# Fitting a nanobody to a DUF6916 domain

A phenylalanine on a loop near the start of the chain lies beside a set of strands, offering a binder an aromatic ring next to accessible backbone. This site belongs to our target, a DUF6916 domain-containing protein from an unclassified Massilia.

Target sequence: MSILISAFTLAGFSAHLGSAFTLNGSDGLALTLAEAESLPGQAPGASSFSLIFRGPAHALLEQATHTLAHPAMGLLSLFLVPVGREADGVHYQAIFN

Starting nanobody: QVQLQESGGGLVQAGGSLRLSCAASGRTLSSYDVGWFRQAPGKEREFVATIIKSDGSTYYTDSVKGRFTISRDNAKNTVYLQMNSLKPDDTAVYYCAAVDNPYAQLDNPDSYDYWGQGTQVTVSS

This is the structural model for those sequences.
């Protein structure tokens, strides 16, 4: 019945732009939070946003829920979708609705 | 809806070991991220360990790393916390908790939807 209120907000993530989020149990695999942007809402009061994480080019994570650790934000479960492979690495998107 | 019941708590001397069990009914625990939390008198509930449903990876708070091990036995629908080298500072009520949310703060008790009633662990010096 009751849903726990998550601290997952655009402002909360934006405060950590450029910082590293480390994959759970991985040997130093880190994703850098590169973008945090609001998305157009379709309904009144809807607040959607998108995050782009950049990871190393040599490691491609599956489209799946991954657990990331961050010194300030703690242990996060996020659904990540690979959306591009570029010279600076692989880009992953998380969408919050 | 999953229902959780902890067991295995008790009184133990410093340096001793205990294994806590978190047995589930109603739903399969393998469908959830499962965490252990603890609460000492006068303190807030704090994160101890979590086991991730998707790949079985484990995370621990720093003060228990190397001493505690979380594990899952799907055949028994049970998650365990093996606690070794216990210290008086480990004295607390231990709770297991479960969540099925692709967006969760797994070391924050507010992210968990289902909770057991707790089991007391007391470590004497």
């Amino acid at each position: 019945m009751s849903i726990l209120i998550s601290a997952f907000t655009l402002a909360g993530f934006s405060a950590h732009l450029g910082s590293a989020f480390t994959l759970n149990g991985s040997d130093g695999l880190a994703l850098t939070l590169a973008e945090a942007e609001s998305l157009p809402g379709q309904a009144p009061g809807a607040s959607s946003f998108s995050l782009i994480f950049r990871g190393p080019a040599h490691a491609l994570l599956e489209q799946a829920t991954h657990t990331l650790a961050h010194p300030a934000m703690g242990l996060l479960s996020l659904f990540l979708v690979p959306v591009g492979r570029e010279a600076d690495g692989v880009h992953y998107q998380a969408i919050f609705n | 809806q999953v229902q959780l019941q902890e067991s295995g708590g008790g009184l133990v001397q410093a340096g001793g070991s205990l294994r806590l069990s978190c047995a589930a009914s109603g739903r399969t625990l393998s469908s959830y991220d499962v965490g252990w939390f603890r609460q000492a008198p006068g303190k807030e509930r704090e994160f101890v360990a979590t086991i991730i449903k998707s790949d079985g990876s484990t995370y621990y708070t720093d003060s228990v790393k190397g001493r505690f091990t979380i594990s899952r036995d799907n055949a028994k629908n049970t998650v365990y916390l093996q606690m070794n080298s216990l210290k008086p500072d480990d004295t607390a009520v231990y709770y297991c908790a479960a969540v099925d949310n692709p967006y969760a703060q797994l070391d924050n008790p507010d992210s968990y939807d289902y909770w057991g009633q707790g089991t007391q662990v007391t470590v004497s010096s």

Nothing here is measured: the structures are computed, and each effect on binding reflects how a prediction judges the interface. Numbering is sequential along each chain, with no antibody scheme.

At the start, the nanobody's CDR3 runs along the target's strand from L75 to L78, forming backbone hydrogen bonds, while its Y103 and Q105 rest against that phenylalanine, F8. From CDR2, Y59 lies on the target's N24, T67 and L75. Each step makes one or two replacements in the running best nanobody.

## P109->T

What is the expected binding outcome of P109->T? Probably unchanged binding. Neither proline nor threonine at this CDR3 position keeps steady contact with the target, which likely explains the tolerance. The starting design remains the running best.

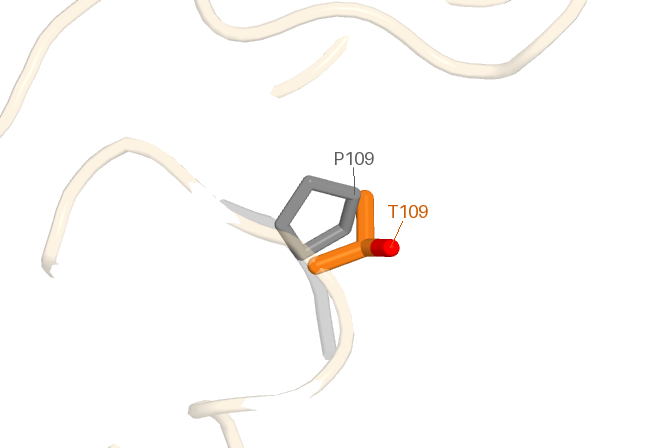
P109->T, with the old side chain gray and the new one orange; target residues, blue in the close-ups, are too distant to appear here. Dashes in these pictures mark polar contacts in a single prediction; only those that persist from model to model count as bonds in the text.

## Y59->L and P102->S

Do Y59->L and P102->S leave the target bound more firmly? No, far less firmly, by prediction. Y59 covers the target's N24, T67 and L75 and hydrogen-bonds to the N24 backbone, while P102 makes backbone bonds with the target's S77 and L78. The variant has no reliable placement. Losing the broad ring or loosening CDR3 could be responsible, and both replacements are dropped.

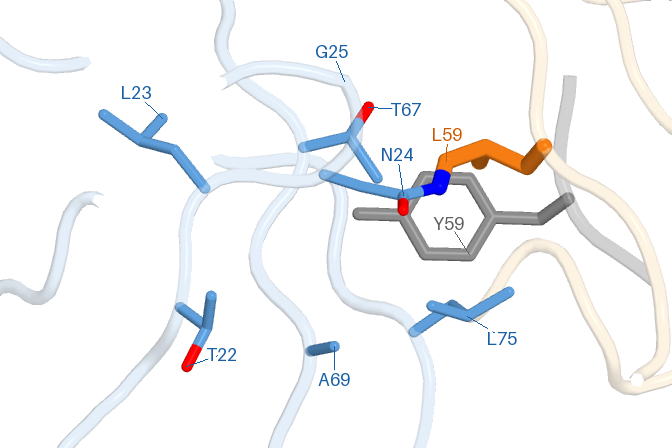
Y59->L beside the target's N24, T67 and L75.

## Y59->T and Y112->V

Does the variant with Y59->T and Y112->V show enhanced affinity? No, its predicted affinity is diminished, and its position is uncertain. Threonine is probably too short to span the target's N24, T67 and L75 as tyrosine does. Y112 in CDR3 only grazes the target's L4, though it may support its own loop. Neither replacement is kept.

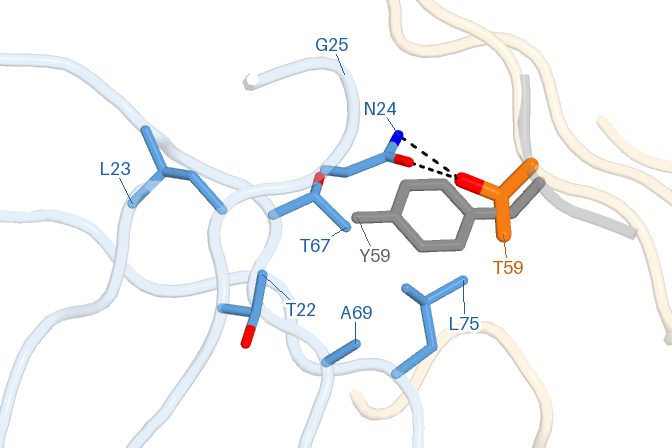
Y59->T among the target's N24, T67 and L75.

## D55->Y and N101->V

What should we expect from D55->Y with N101->V? Probably diminished binding. D55 in CDR2 brushes the target's N24, and N101 in CDR3 brushes its S77. The variant cannot be placed with confidence, and such faint contacts do not explain why. The starting design stays.

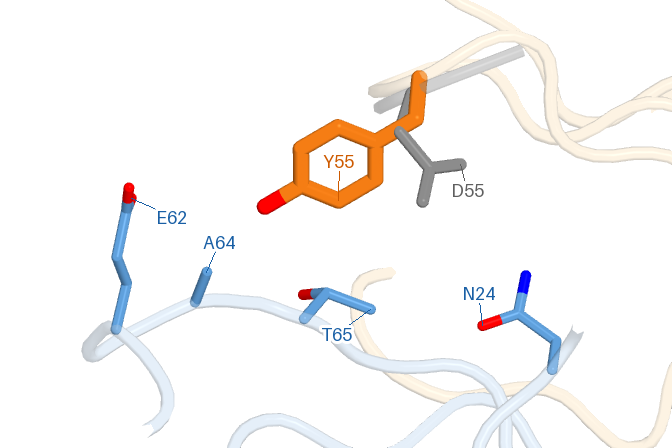
D55->Y, laid onto the earlier design's pose, near the target's N24, E62 and T65.

## P102->L and L106->N

Would you expect a firmer hold from P102->L with L106->N? Yes, the modelled hold is firmer. L102 gives up proline's backbone bonds and lightly touches the target's T65 and S77 to F79. N106 keeps the backbone pairing with the target's L75 and hydrogen-bonds to its S77, which leucine merely leaned on. An amide plausibly suits that hydroxyl better, although the two replacements cannot be judged apart. Both enter the running best.

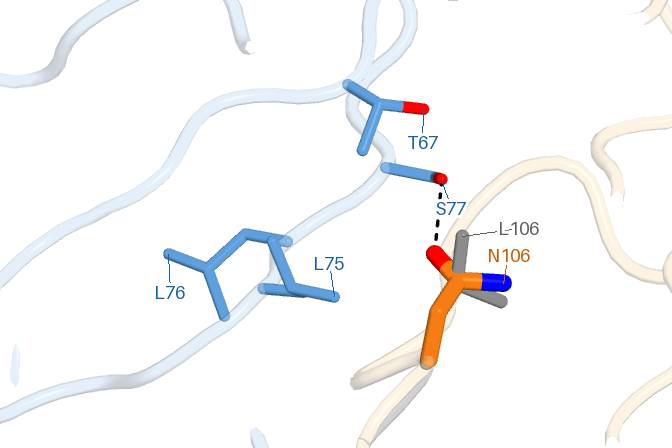
L106->N next to the target's L75, L76 and S77.

## Q105->I

Does the Q105->I variant have higher affinity than the running best? No, the computed affinity is greatly diminished, with no trustworthy pose. Q105 in CDR3 lies against the target's F8 and L76. Isoleucine might seem suited to such oily neighbors, but it is shorter, branches near the backbone and has no polar tip, so it may fit poorly. Glutamine stays.

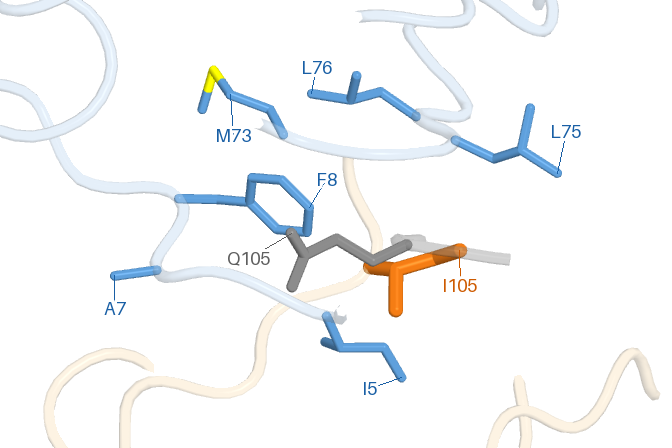
Q105->I near the target's F8, M73 and L76.

## A104->L and N106->L

How is binding expected to respond to A104->L and N106->L? It probably falls sharply. A104 pairs with the backbone of the target's S77, and N106 bonds to that serine and to the L75 backbone. No dependable complex emerges. Leucine cannot supply the side-chain bond at 106 and may crowd the strand at 104, so either could contribute. Both are discarded.

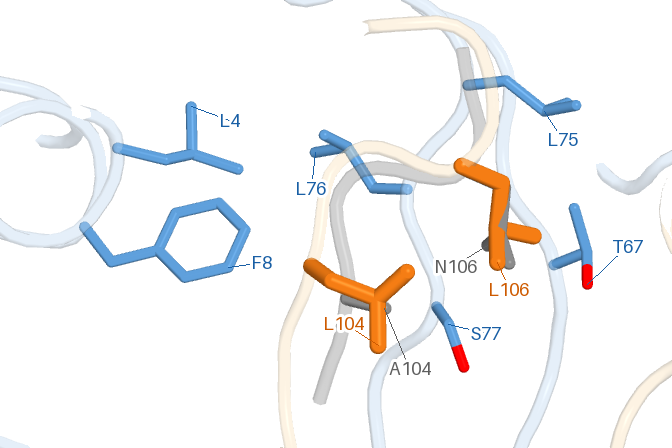
A104->L and N106->L along the target's L75, L76 and S77.

## N106->P and D107->N

Is the target held more firmly after N106->P and D107->N? No, the prediction is for a much weaker hold, without a settled pose. Proline lacks the backbone NH that a residue donates in strand pairing, so it likely disrupts the link from 106 to the target's L75. D107 rests on the target's G74 and L75 and bonds to the L75 backbone, so losing its charge may matter too. The running best stands.

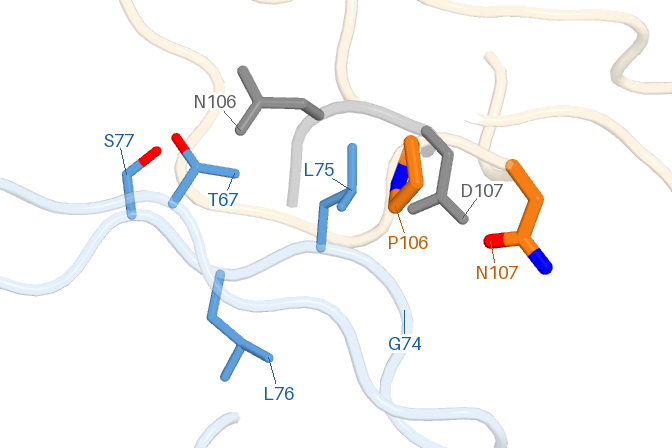
N106->P and D107->N by the target's G74, L75 and S77.

## S54->N

Does S54->N enhance affinity? Yes, the predicted affinity is enhanced. In CDR2, serine hardly reaches the target's T65, whereas asparagine hydrogen-bonds to its backbone. The nanobody's Y103 also gains a bond to the backbone of the target's F79. The longer polar side chain seems to help seat the binder, and N54 joins the running best.

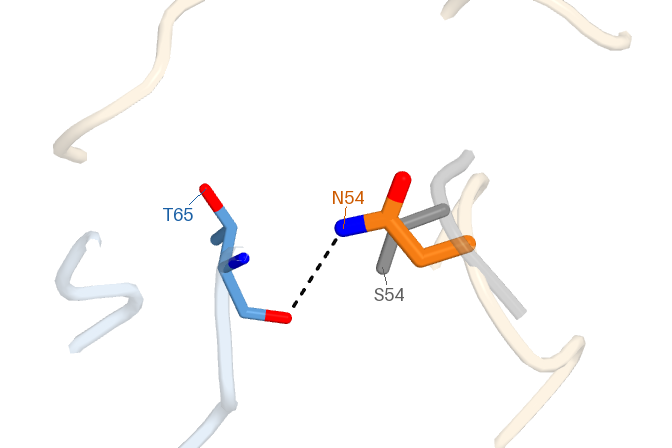
S54->N beside the target's T65.

## Y59->I and L102->Y

What is the likely outcome of Y59->I with L102->Y? Probably much diminished binding, with the placement left in doubt. Y59 covers the target's N24, T67 and L75, while L102 now sits on the target's F79 and makes a backbone bond to its T65. Isoleucine offers less surface at 59, and tyrosine may be too bulky at 102. Neither is carried forward.

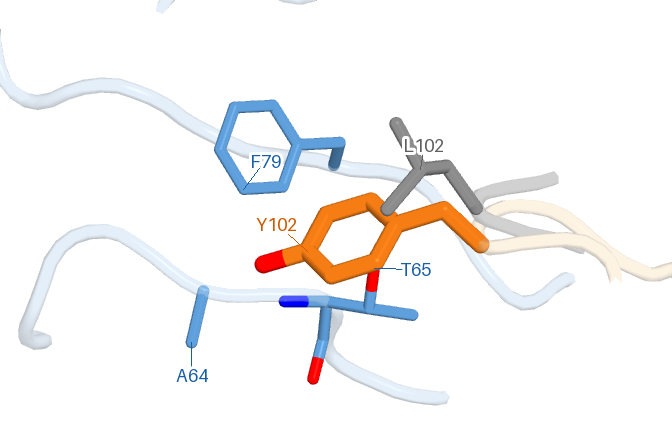
L102->Y, laid onto the earlier design's pose, near the target's A64, T65 and F79.

## Y103->F and N106->P

Might Y103->F and N106->P tighten the grip? No, the computed grip is far looser, and no convincing pose is found. Y103 nestles among the target's F8, L78, F79 and F96 and bonds to the backbone of F79 and I95. Phenylalanine keeps the ring but loses the hydroxyl, while proline again threatens the pairing with the target's L75. The causes cannot be separated, and both replacements are set aside.

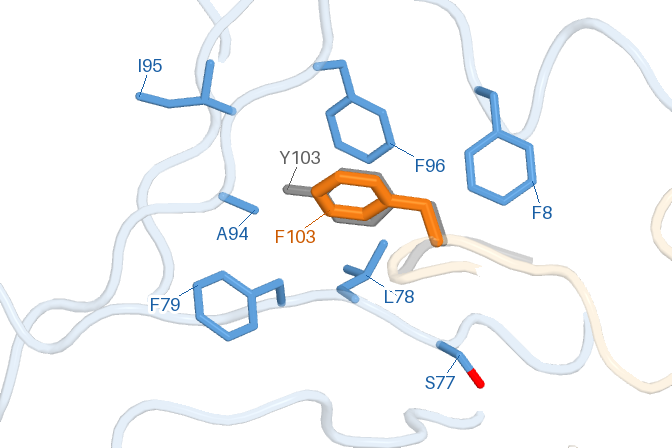
Y103->F among the target's F8, L78, F79, I95 and F96.

## A104->F and N106->L

Is affinity enhanced in the variant with A104->F and N106->L? No, the modelled affinity is diminished. Both positions keep their backbone pairing, F104 leans on the target's S77, and L106 spreads over its T67 and L75 to S77. The nanobody's Q105 also gains a bond to the target's M73 backbone.

However, the side-chain bond from 106 to S77 is gone, and the nanobody's I52, Y59 and L102 lose contacts with the target's T67, L75 and T65 respectively. The added bulk may shift the binder. The running best is unchanged.

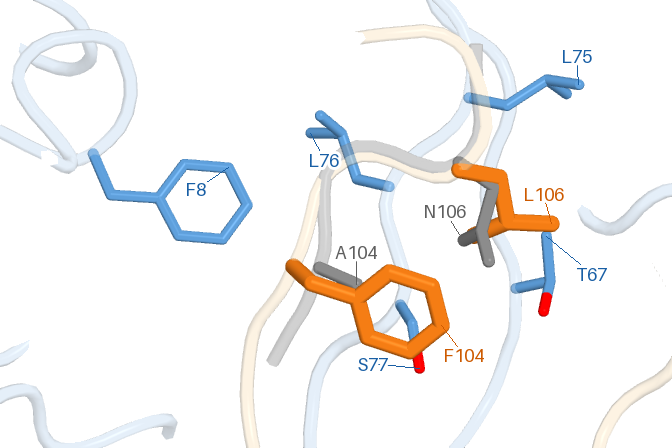
A104->F and N106->L against the target's T67, L75 and S77.

## D33->N and Y59->K

What do we expect of D33->N with Y59->K? Probably a steep drop in binding. D33 in CDR1 only skims the target's S77. Lysine at 59 puts a flexible, charged chain where a flat ring covers the target's N24, T67 and L75. That looks the likelier cause, though the variant's pose is too uncertain to tell. Both are dropped.

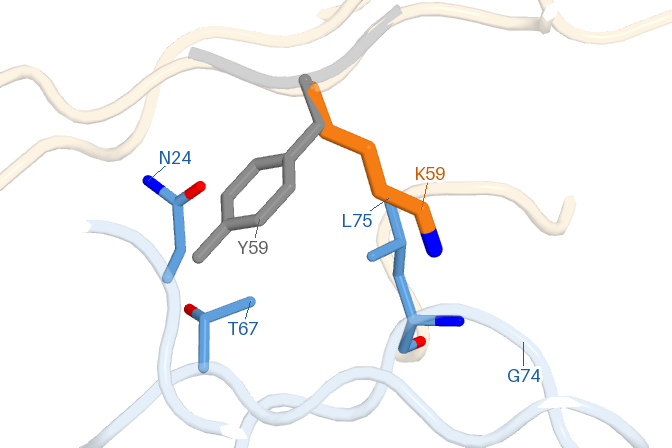
Y59->K, laid onto the earlier design's pose, by the target's N24, T67 and L75.

## Y59->M and N108->D

Do you think Y59->M and N108->D hold the target more firmly? No, much less firmly in the prediction, which gives no clear placement. Methionine is hydrophobic but may not match tyrosine's rigid face on the target's N24, T67 and L75. N108 in CDR3 has no lasting target contact, although a new charge could disturb the loop. Neither is retained.

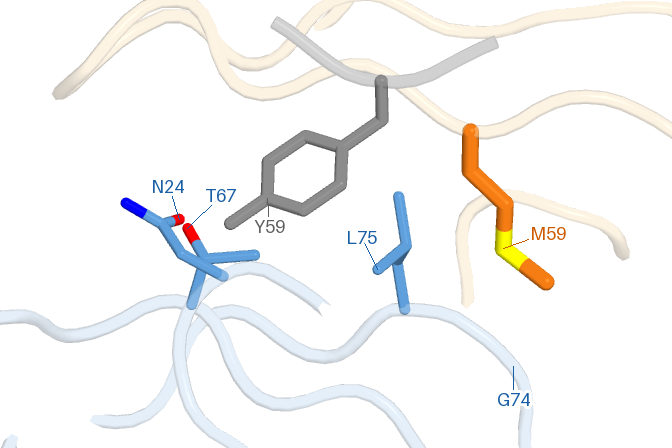
Y59->M near the target's N24, T67 and L75.

## Y103->N and A104->T

Does affinity rise with Y103->N and A104->T? Yes, the predicted affinity is greatly enhanced. N103 no longer rests on the target's F79, but still touches its F8, L78 and F96 and bonds to the backbone of F79 and I95. T104 keeps alanine's pairing with the target's S77. The nanobody's Q105 and N106 gain bonds to the target's M73 and S77 backbone respectively, while its F47, I52 and L102 lose contacts with L75, T67 and T65.

A compact amide may let CDR3 settle closer, and threonine generally favors strands, but the credit belongs to the pair. Both enter the running best.

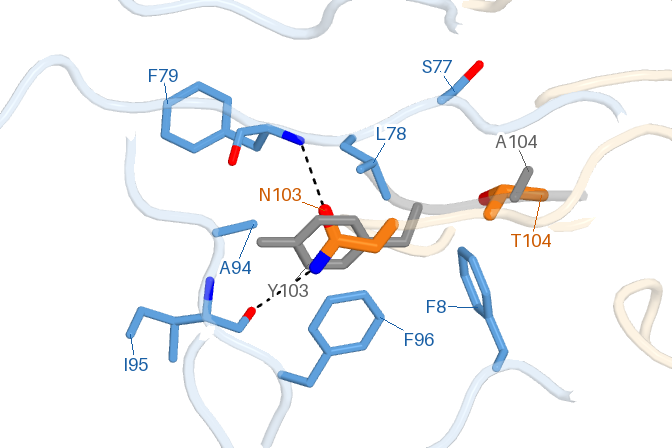
Y103->N and A104->T with the target's F8, S77, L78, I95 and F96.

## Y59->F and N103->G

What binding outcome is expected for Y59->F with N103->G? Probably a large loss, with no secure pose. Phenylalanine keeps a ring for the target's N24, T67 and L75 but lacks the hydroxyl. Glycine removes the whole side chain that meets the target's F8, L78 and F96, and makes the loop more flexible. That seems the harsher change, though neither is tested alone or kept.

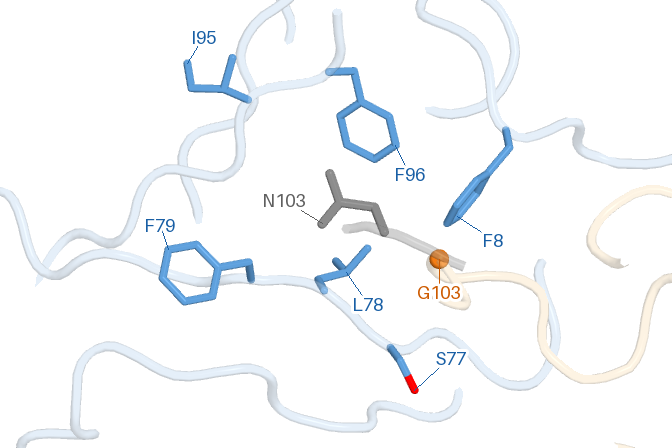
N103->G, laid onto the earlier design's pose, near the target's F8, L78 and F96.

## N103->Y and N106->L

Does returning to the original residues with N103->Y and N106->L bind the target more firmly? No, far less firmly, as computed. Y103 touches more of the target, adding F79 and I95 to its packing, but loses the bond to the F79 backbone. L106 still pairs with the target's L75, yet only leans on S77, where asparagine bonds to both side chain and backbone. Hydrogen bonds appear to count for more here than extra bulk, and both asparagines stay.

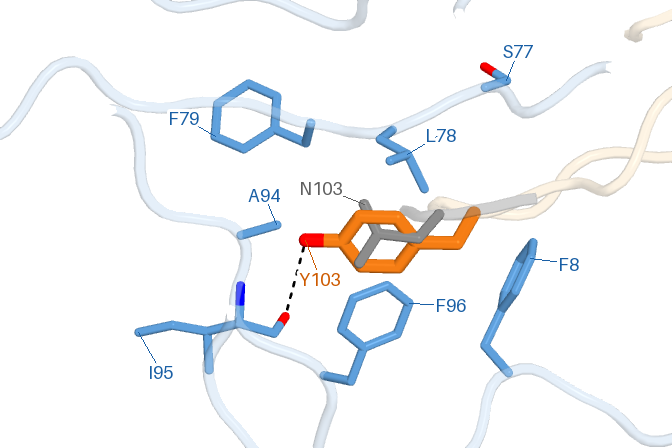
N103->Y among the target's F8, L78, F79, I95 and F96.

## Y59->E and T104->V

Does the variant with Y59->E and T104->V gain affinity? No, its expected affinity is much diminished. E59 hydrogen-bonds to the target's N24 and still touches N24 and L75, but loses T67 and puts a charge beside a leucine, which is probably costly. V104 keeps the backbone pairing with the target's S77, so the contacts reveal no role for the missing hydroxyl. Both are discarded.

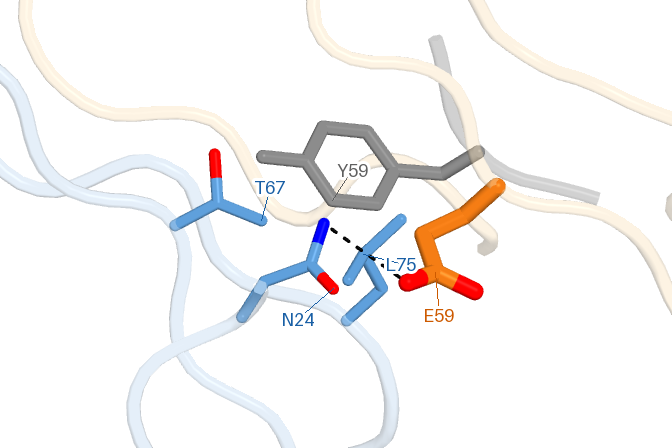
Y59->E beside the target's N24, T67 and L75.

## L102->P and D107->G

What do the predictions make of L102->P with D107->G? Probably diminished binding. P102 trades leucine's packing on the target's F79 for a backbone bond to it. G107 only just touches the target's L75, whereas aspartate rests on G74 and L75 and bonds to the L75 backbone. That lost hold may explain the decline, though proline could share in it. Neither is kept.

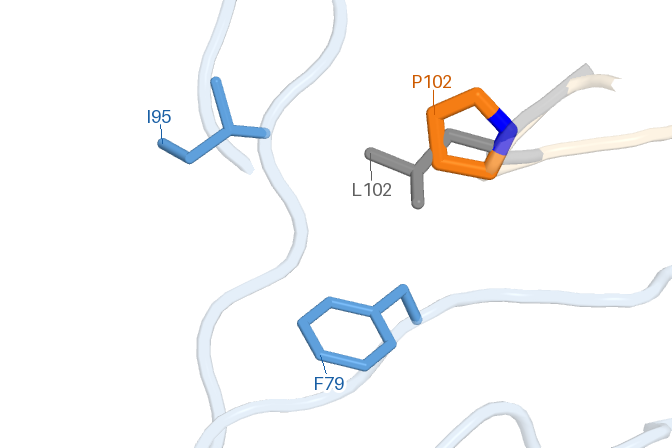
L102->P near the target's F79 and I95.

## The resulting design

The overall best carries S54->N, P102->L, Y103->N, A104->T and L106->N. It is predicted to bind far better than the start, with a confidently modelled interface.

Final nanobody: QVQLQESGGGLVQAGGSLRLSCAASGRTLSSYDVGWFRQAPGKEREFVATIIKNDGSTYYTDSVKGRFTISRDNAKNTVYLQMNSLKPDDTAVYYCAAVDNLNTQNDNPDSYDYWGQGTQVTVSS

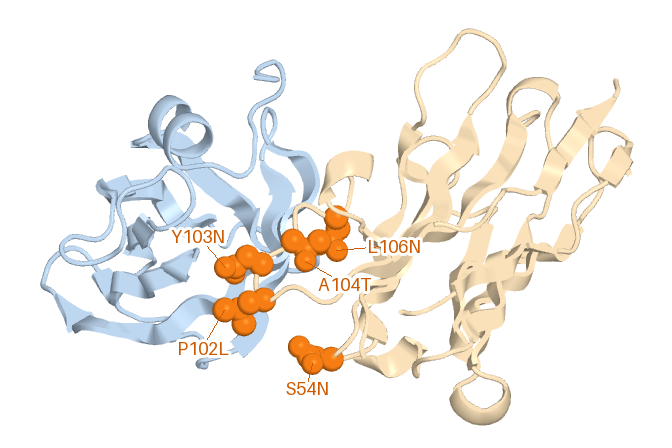
The whole final complex, with the target pale blue, the binder pale orange and the side chains that differ from the start as orange spheres.

## What this target wants from a binder

The predictions favor a CDR3 that pairs with the target's backbone at L75 and S77, using modest, polar side chains. On the binder, they favor threonine at 104 together with asparagine at 103, which fits against the target's F8, L78 and F96 and bonds to its F79 and I95 backbone. Asparagine at 106 satisfies the target's S77. Glutamine at 105 lies on the target's F8 and L76 and reaches the backbone of its S6 and M73. Leucine at 102 covers the target's F79, and aspartate at 107 holds its G74 and L75.

In CDR2, the predictions favor tyrosine at 59 over the target's N24, T67 and L75. Every variant replacing it does worse, though each has a second change. Asparagine at 54 helps on its own, even if its bond to the target's T65 is not among the final design's main contacts.

The predictions disfavor isoleucine at 105 and, on the evidence of paired replacements, proline at 106, large hydrophobic residues at 104 and 106, and glycine at 103 or 107. Despite the site's many oily residues, they favor well-placed hydrogen bonds along the strand over added bulk.